# Designing a minibinder against a RuvB-like helicase

The target is a RuvB-like helicase from jawed vertebrates, possibly a single domain of it.

Target sequence: MPMLEREIIKIRAQTEGISISEEALNHLGEIGTKTTLRYSVQLLTPANLLAKINGKDSIEKEHVEEISELFYDAKSSAKILADQQDKYMK

Starting binder sequence: SDEERAKKIIAIAVEIARKAGDKDLKRILLTAAIFFALASDSDSSSEKKELKRKFFALMKKFAKALADIMAEDDSDDSEEIRKLWKELLKLLQ

Predicted starting complex, target first:
Amino acid sequence: MPMLEREIIKIRAQTEGISISEEALNHLGEIGTKTTLRYSVQLLTPANLLAKINGKDSIEKEHVEEISELFYDAKSSAKILADQQDKYMK
Amino acid sequence: SDEERAKKIIAIAVEIARKAGDKDLKRILLTAAIFFALASDSDSSSEKKELKRKFFALMKKFAKALADIMAEDDSDDSEEIRKLWKELLKLLQ
């Protein structure tokens, strides 16, 4: 349920002092429904850093999209290396 | 602590990335920050250690990439970035 996850993510952002737009928050809620709430909450800090790098005061939807791509790529790369090590350790 | 040191490293690197405007520095920093977030959230001691190792390795890569950029650019803006770079190196020791 993206509405419940959205509200949990919003409370966590408030606790961390992170400003986030309504569109970005909705998108994180959708991501949490498709993955896990824990995963979506983990995106907050990197997305806030990206917003700051771009000179923005709030996390926007584009920041969430860019971070989720990087997060997925980083996690997938780590898994690929682990799987390759398993193949070589027969 | 590693967590306090990592937070200081990230803060300095964000200022560098914002001032330098370099796409590669931004991507290295964001990737390192992702590994730090994963480490903070992990229940496994060995996974935490490996993720922290990846964070520091990427931040060393960040510092090296910045050194290469500064070697090609001698503007007034690079003096402030050079000062931040020196602080970053101290934390990465």

Every structure and outcome here comes from computed predictions, and none is measured.

## The binder's second helix and its neighbors

Can you tell whether L30A with S42W gives the target a stronger partner than the starting design? No, a weaker one is predicted. In the parent, meaning the best design so far, binder Leu30 on helix 2 rests against the target's Leu50, Ile67 and Leu70, while Ser42, in a binder loop, grazes target Arg38. The variant cannot be placed reliably. Alanine probably leaves that nonpolar patch underfilled, though tryptophan may share the blame.

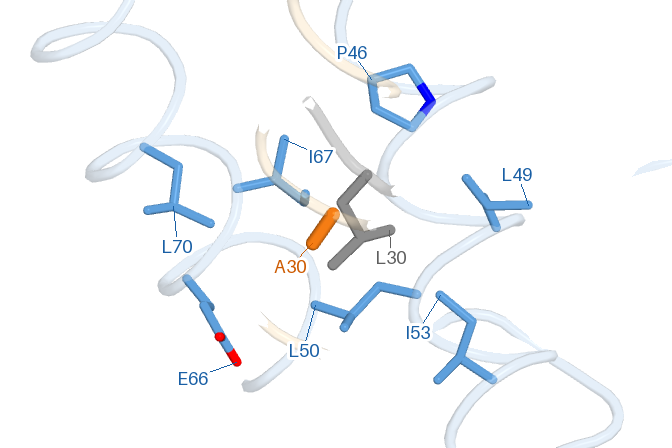
L30A beside target Leu50, Ile67 and Leu70, with the old side chain gray, the new one orange and the target's residues blue. Here and below, any dashes link polar atoms that lie close in one sampled model; the description keeps to bonds found in a majority of the models.

Is it true that K26L with S42T would impair recognition of the target? True, predicted recognition suffers. Binder Lys26, on helix 2, lies against target Leu50 and Ile53 and forms a salt bridge with Glu66. Leucine offers hydrocarbon but no charge, which may be the cost. However, the variant's placement is uncertain, and the loop substitution could also matter.

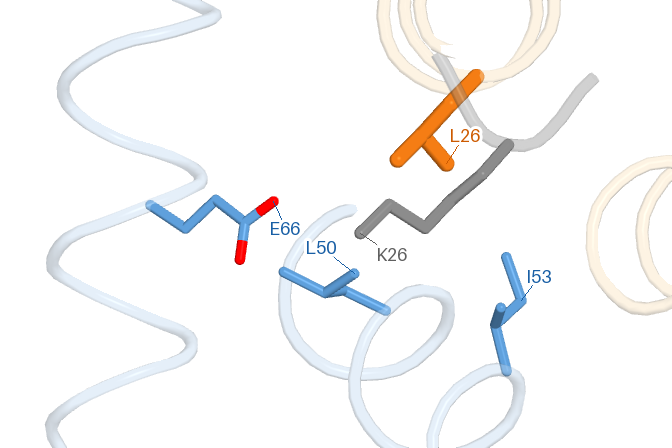
K26L with target Leu50, Ile53 and Glu66.

Would R18W with K26Y be a step backward for this binder? Yes, predicted binding worsens greatly. The parent's Arg18, on helix 1, and Lys26 both meet target Ile53. Bulky rings may fit there less easily than flexible chains, and tyrosine cannot keep the salt bridge to target Glu66, but no dependable arrangement emerges to confirm this.

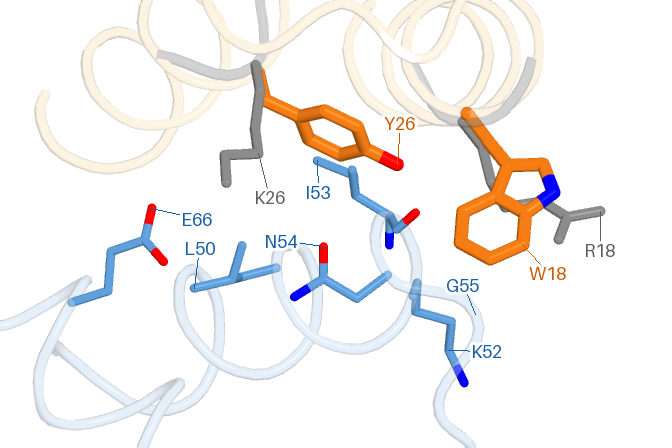
R18W and K26Y overlaid on the parent's pose, near target Leu50, Ile53 and Glu66.

Does L38I with E80A offer the target a stronger partner? Yes, a stronger one is predicted, and this variant becomes the parent. Binder Ile38, on helix 2, meets target Phe71 just as leucine does, and binder Ala37 now settles against target Pro46. Position 80, on binder helix 4, has no lasting target contact before or after. Isoleucine's different branching may seat helix 2 better, although neither substitution is tested alone.

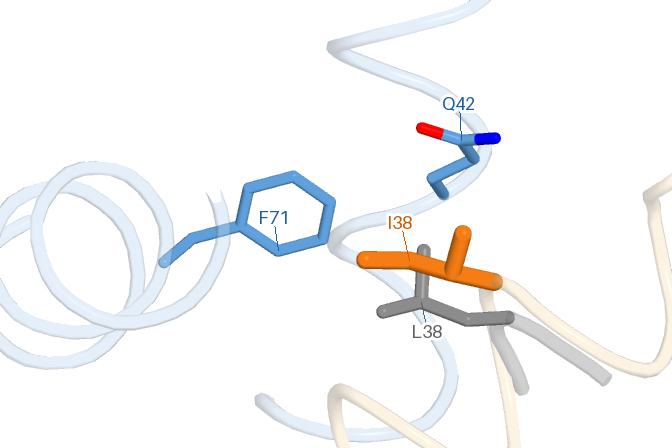
L38I with target Gln42 and Phe71.

Suppose someone claims that R27T with S42Y impairs recognition. Does that hold? It does, and the predicted loss is large. In this parent, Arg27 on helix 2 has no persistent target contact, and Ser42 only brushes target Arg38. The variant has no trustworthy placement, and these sparse contacts do not explain the loss.

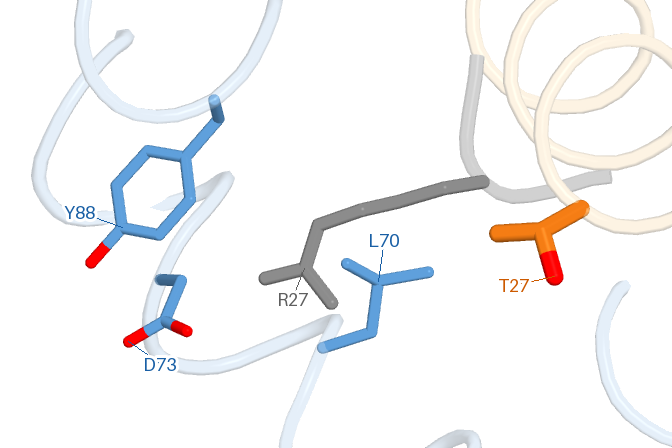
R27T overlaid on the parent's pose, near target Leu70, Asp73 and Tyr88.

Would A17F with R27Y set the binder back? Yes, modelled binding falls sharply. Binder Ala17, on helix 1, sits against target Ile53, where a phenyl ring may lack room. The binder also gives up Arg27 again. With the variant's position on the target unresolved, either substitution could be responsible.

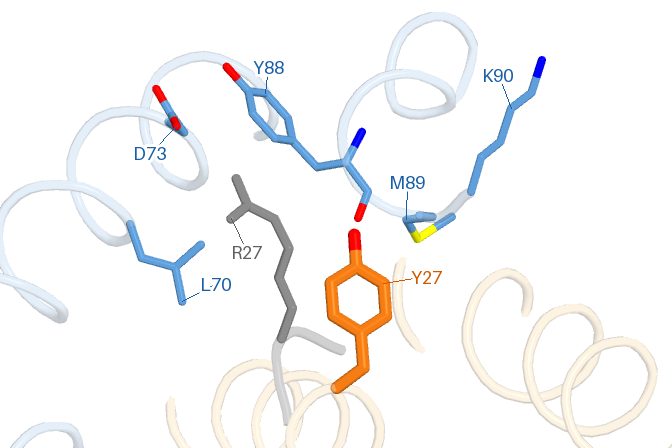
R27Y overlaid on the parent's pose, near target Leu70, Asp73 and Tyr88.

## Around the target's Leu49, Leu50 and Ile53

Could L29F with F35H make a stronger partner than the parent? Yes, predicted binding strengthens, and both substitutions are carried forward. On binder helix 2, Leu29 only skims target Ile53, whereas Phe29 lies against both Leu49 and Ile53. Binder His35 retains little of phenylalanine's contact with target Ala74, and binder Ile38 gains target Lys75. Fuller coverage of nonpolar surface by the new phenyl ring is a plausible reason, though its share is not isolated.

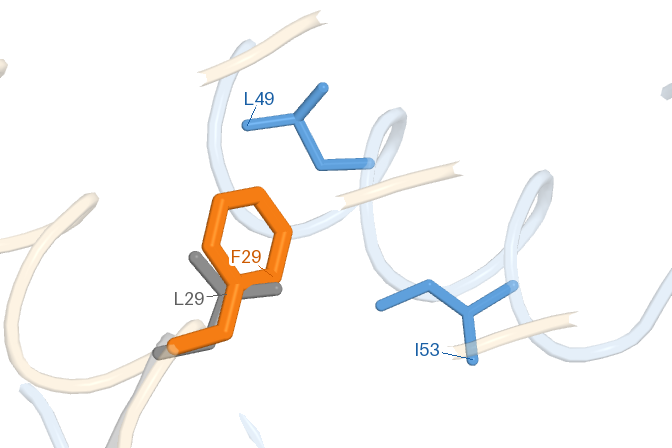
L29F with target Leu49 and Ile53.

Is it fair to say that K26L with A33W would harm recognition? Yes, the prediction is severe harm. Replacing binder Lys26 again removes the charge that pairs with target Glu66. Binder Ala33 lies just within reach of target Leu49, and tryptophan may be too large for that space. Both explanations are inferences, since the variant finds no reliable fit.

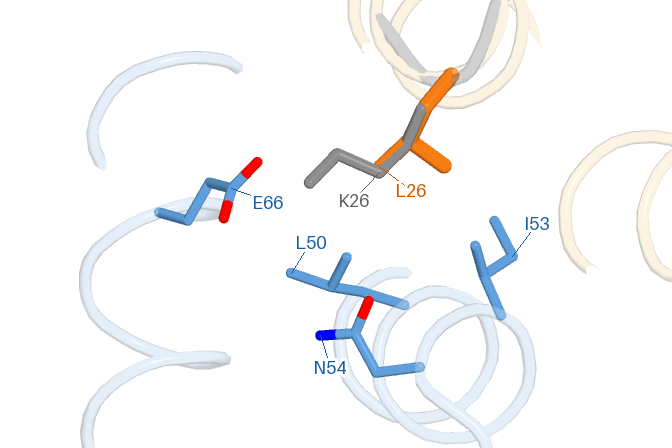
K26L overlaid on the parent's pose, near target Leu50, Ile53 and Glu66.

Is A17F with L30N a step backward? Yes, binding is expected to be much weaker. The parent's Leu30 touches target Leu50, Ile53, Ile67 and Leu70, nonpolar surroundings that would offer asparagine's amide little hydrogen bonding. Binder Phe17 may also crowd target Ile53, but the modelled complex is too uncertain to show either effect.

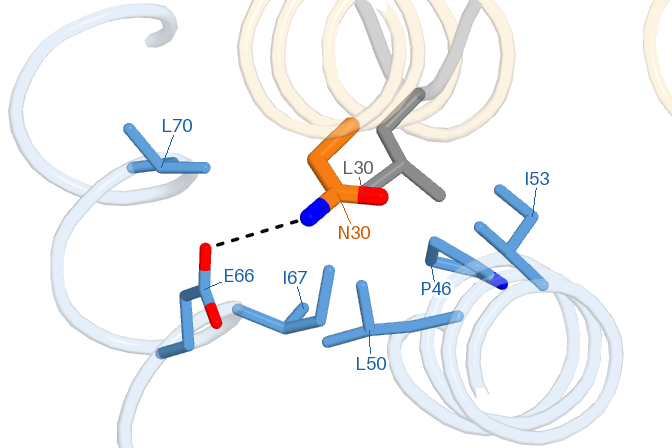
L30N among target Leu50, Ile53, Ile67 and Leu70.

Would you expect R18L with L30V to give the target a stronger partner? The prediction is a weaker one. Binder Leu18 keeps arginine's contact with target Ile53, but Val30 reaches only Leu50 of the target's nonpolar patch. Binder Lys26 loses target Leu50 and the Glu66 salt bridge, hydrogen bonding to Asn54 instead, while binder Val14 gains target Ile53. Valine seems too short to do leucine's job.

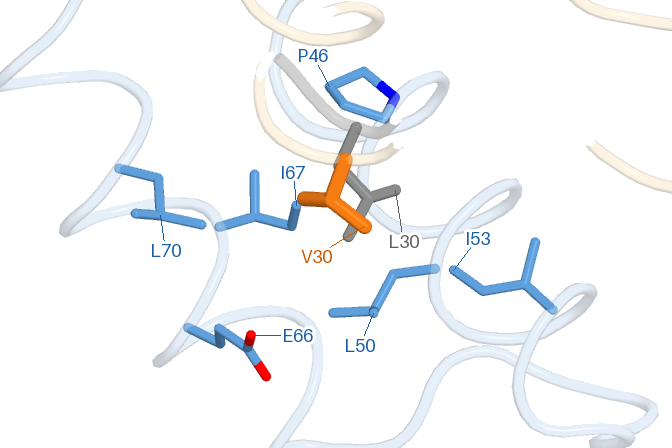
L30V with target Leu50, Ile53, Ile67 and Leu70.

Is it true or false that R18P with L30I would impair recognition? False; predicted recognition stays about level, and the parent is kept. Binder Pro18 still meets target Ile53, and Ile30 contacts target Leu49, Leu50 and Ile67. Binder Lys26 trades target Leu50 and Glu66 for a hydrogen bond to the Ile53 backbone, and binder Ser46 gains one to target Asp86. Isoleucine may preserve enough bulk, and the salt bridge appears replaceable here.

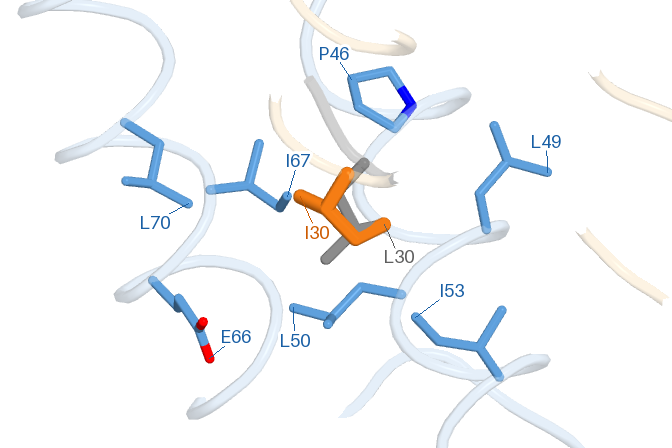
L30I with target Leu49, Leu50, Glu66 and Ile67.

## From the target's Arg12 and Arg38 across its nonpolar face

Would D41K with E47W be a step backward? Yes, modelled binding weakens. Binder Asp41, at the end of helix 2, forms a salt bridge with target Arg38 and a hydrogen bond with Gln42. Lys41 keeps a backbone hydrogen bond to target Arg38 and pairs with Glu16, but brings positive charge close to Arg12. On helix 3, binder Trp47 reaches target Ala78, Lys79 and Ala82, where glutamate has no stable contact. The charge mismatch probably outweighs these gains.

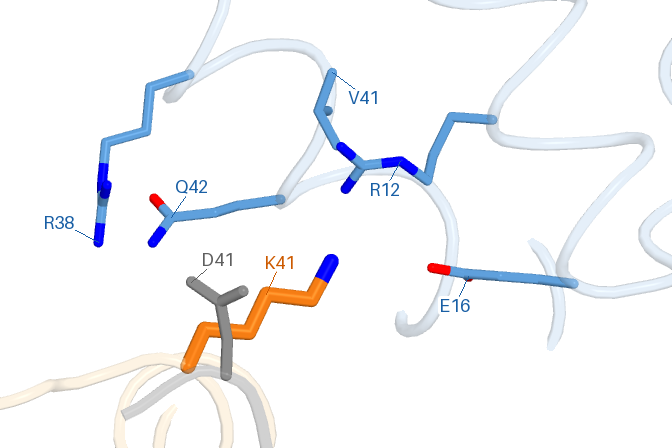
D41K with target Arg12, Glu16, Arg38 and Gln42.

Does F29H with A37E make the binder a stronger partner? No, a much weaker one in the prediction. The parent's Phe29 covers target Leu49 and Ile53, and its Ala37 sits against target Pro46. Histidine is more polar, and glutamate would press a charge toward a nonpolar ring. Either could spoil the fit, though the variant cannot be positioned with confidence.

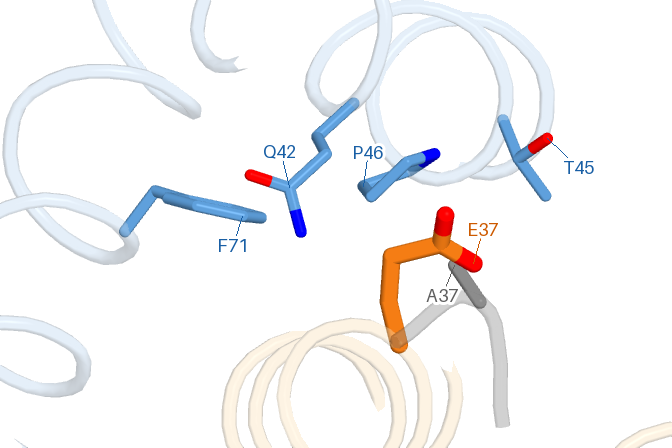
A37E near target Gln42, Thr45, Pro46 and Phe71.

Would you agree that I34Q with A37Y impairs recognition? It does; computed recognition worsens. On binder helix 2, Ile34 contacts target Pro46, Leu70 and Phe71, and glutamine lets go of Leu70. Binder Tyr37 meets target Thr45 instead of Pro46. Binder Ile38 exchanges target Phe71 and Lys75 for Gln42, and Leu30 loses target Ile53. New contacts from binder Val14 to target Lys52 and binder Asp41 to target Arg12 apparently fail to offset the disturbed packing.

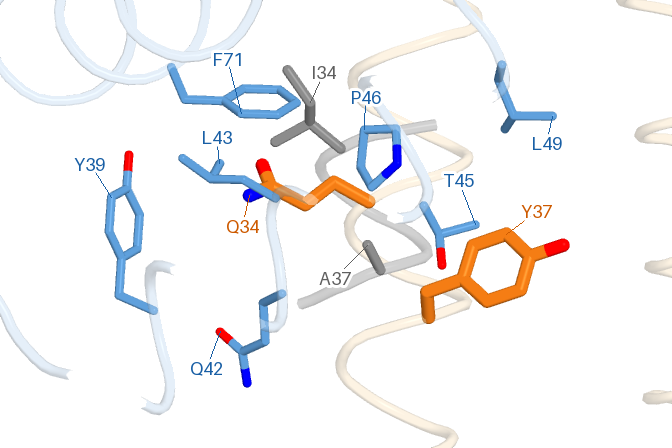
I34Q and A37Y with target Thr45, Pro46 and Phe71.

Would F29R with L30V move the binder backward? Yes, far weaker binding is predicted, with no settled placement. The parent's Phe29 and Leu30 together cover target Leu49, Leu50, Ile53, Ile67 and Leu70. Adding a charge at one position while shortening its neighbor likely undoes much of that hydrophobic contact.

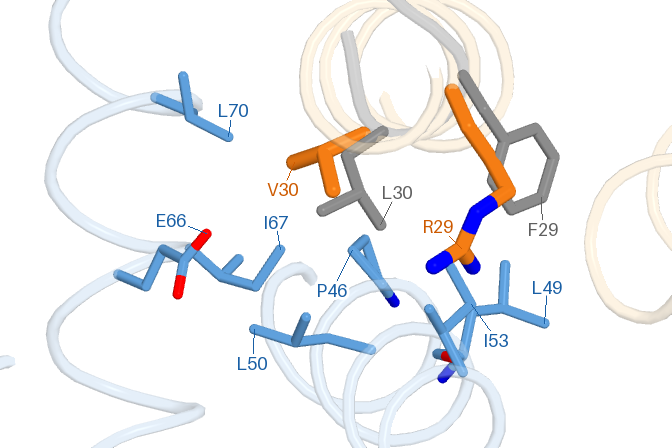
F29R and L30V overlaid on the parent's pose, near target Leu49, Leu50, Ile53 and Leu70.

Can you judge whether V14P with I38L yields a stronger partner? No, it is modelled as a weaker one. Binder position 14 only grazes target Leu49, Lys52 and Ile53 with either residue, but proline may strain helix 1. Binder Leu38 keeps target Phe71 and loses Lys75. This agrees with the earlier hint that isoleucine suits position 38, without proving it.

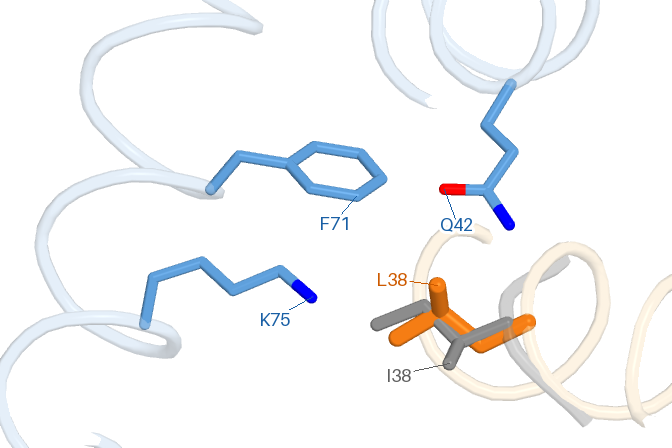
I38L with target Gln42, Phe71 and Lys75.

Is it true that F29M with L30V would hurt recognition? True, predicted recognition drops steeply. Binder Met29 keeps target Ile53 but loses Leu49, and Val30 retains only target Leu50 and Leu70. The salt bridge from binder Lys26 to target Glu66 disappears, although binder Arg18 gains target Lys52. Both new residues are nonpolar, which suggests that size and shape matter here too.

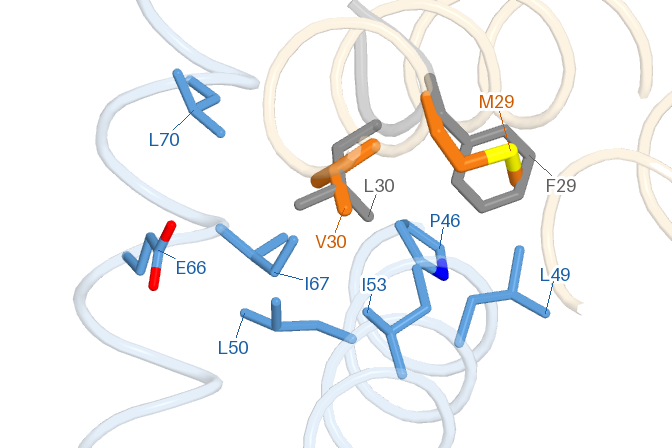
F29M and L30V with target Leu49, Leu50, Ile53 and Leu70.

Would L30P with E47Y be a setback? Yes, binding is expected to be far weaker. Proline would probably forfeit much of binder Leu30's contact with target Leu50, Ile53, Ile67 and Leu70, and, lacking a backbone amide hydrogen, it may also distort helix 2. The parent's Glu47 has no lasting target contact, so proline is the likelier cause, but the variant's placement is too doubtful to rule out tyrosine.

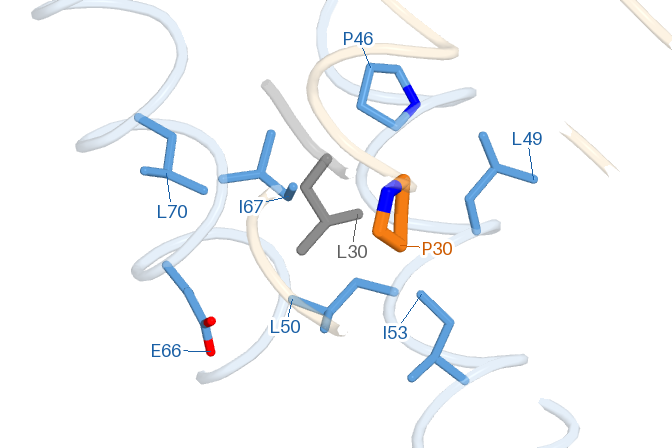
L30P overlaid on the parent's pose, near target Leu50, Ile53, Ile67 and Leu70.

Does I10N with D41E give the target a stronger partner than the parent? Yes, a much stronger one is predicted, and both substitutions are kept. Binder Glu41 gives up aspartate's salt bridge and hydrogen bonds, pairing instead with target Arg12 while lying along Arg38, Val41 and Gln42. On helix 1, binder Asn10 keeps isoleucine's contact with target Leu49, and Val14 closes onto target Leu49, Lys52 and Ile53. Binder Arg18 loses target Ile53, and Ile38 loses target Lys75. Glutamate's longer reach, a reseated helix 1, or both may explain the gain.

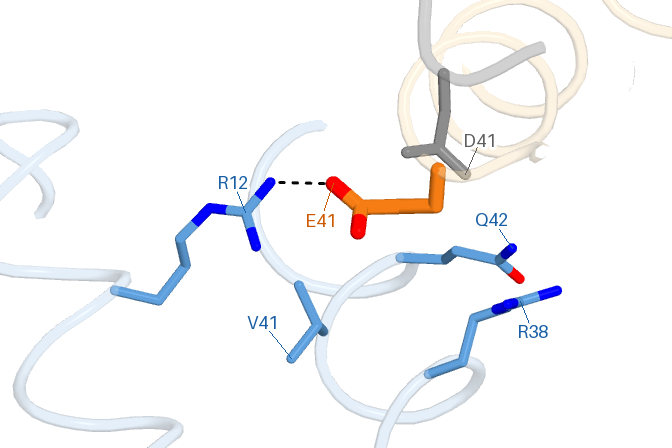
D41E with target Arg12, Arg38, Val41 and Gln42.

## The whole interface

This last variant is the best design overall, with far stronger predicted binding than the start and a confidently modelled interface. It carries I10N, L29F, F35H, L38I, D41E and E80A.

Final binder sequence: SDEERAKKINAIAVEIARKAGDKDLKRIFLTAAIHFAIASESDSSSEKKELKRKFFALMKKFAKALADIMAEDDSDDSEAIRKLWKELLKLLQ

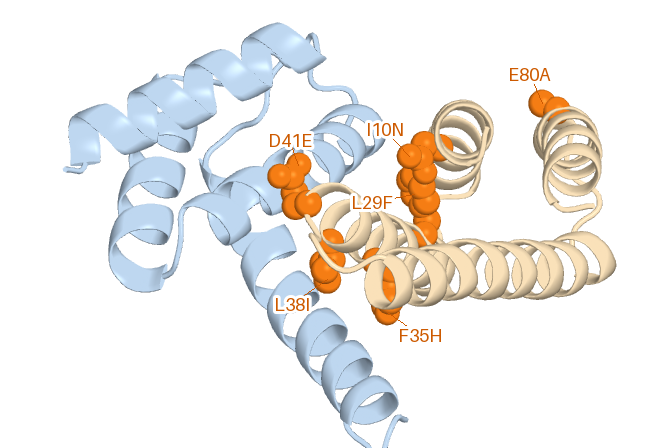
The whole final complex, with the target pale blue, the binder pale orange and the side chains that differ from the start as orange spheres.

The predictions favor a binder whose second helix lays well-fitting hydrophobic side chains across the target's nonpolar face. Binder Phe29 covers target Leu49 and Ile53, and Leu30 fills the patch of target Leu50, Ile53, Ile67 and Leu70, with isoleucine apparently tolerated in its place. Binder Ile34, a small Ala37 and Ile38 extend this surface over target Pro46 and Phe71, while Val14 and Ala17 on binder helix 1 close around target Ile53.

At the edges, the predictions favor complementary charge. Binder Lys26 and Arg27 pair with target Glu66 and Asp73 at one end, and binder Glu41 and Asp43 with target Arg12 and Arg38 at the other.

Since every substitution comes with a partner, preferences at single positions remain inferences. Within that limit, the predictions favor avoiding short or polar side chains at binder position 30, loss of the phenyl ring at 29, a polar residue at 34, bulk at 17, 33 or 37, proline at 14 or 30, loss of positive charge at 26 or 27, and a positive charge at 41.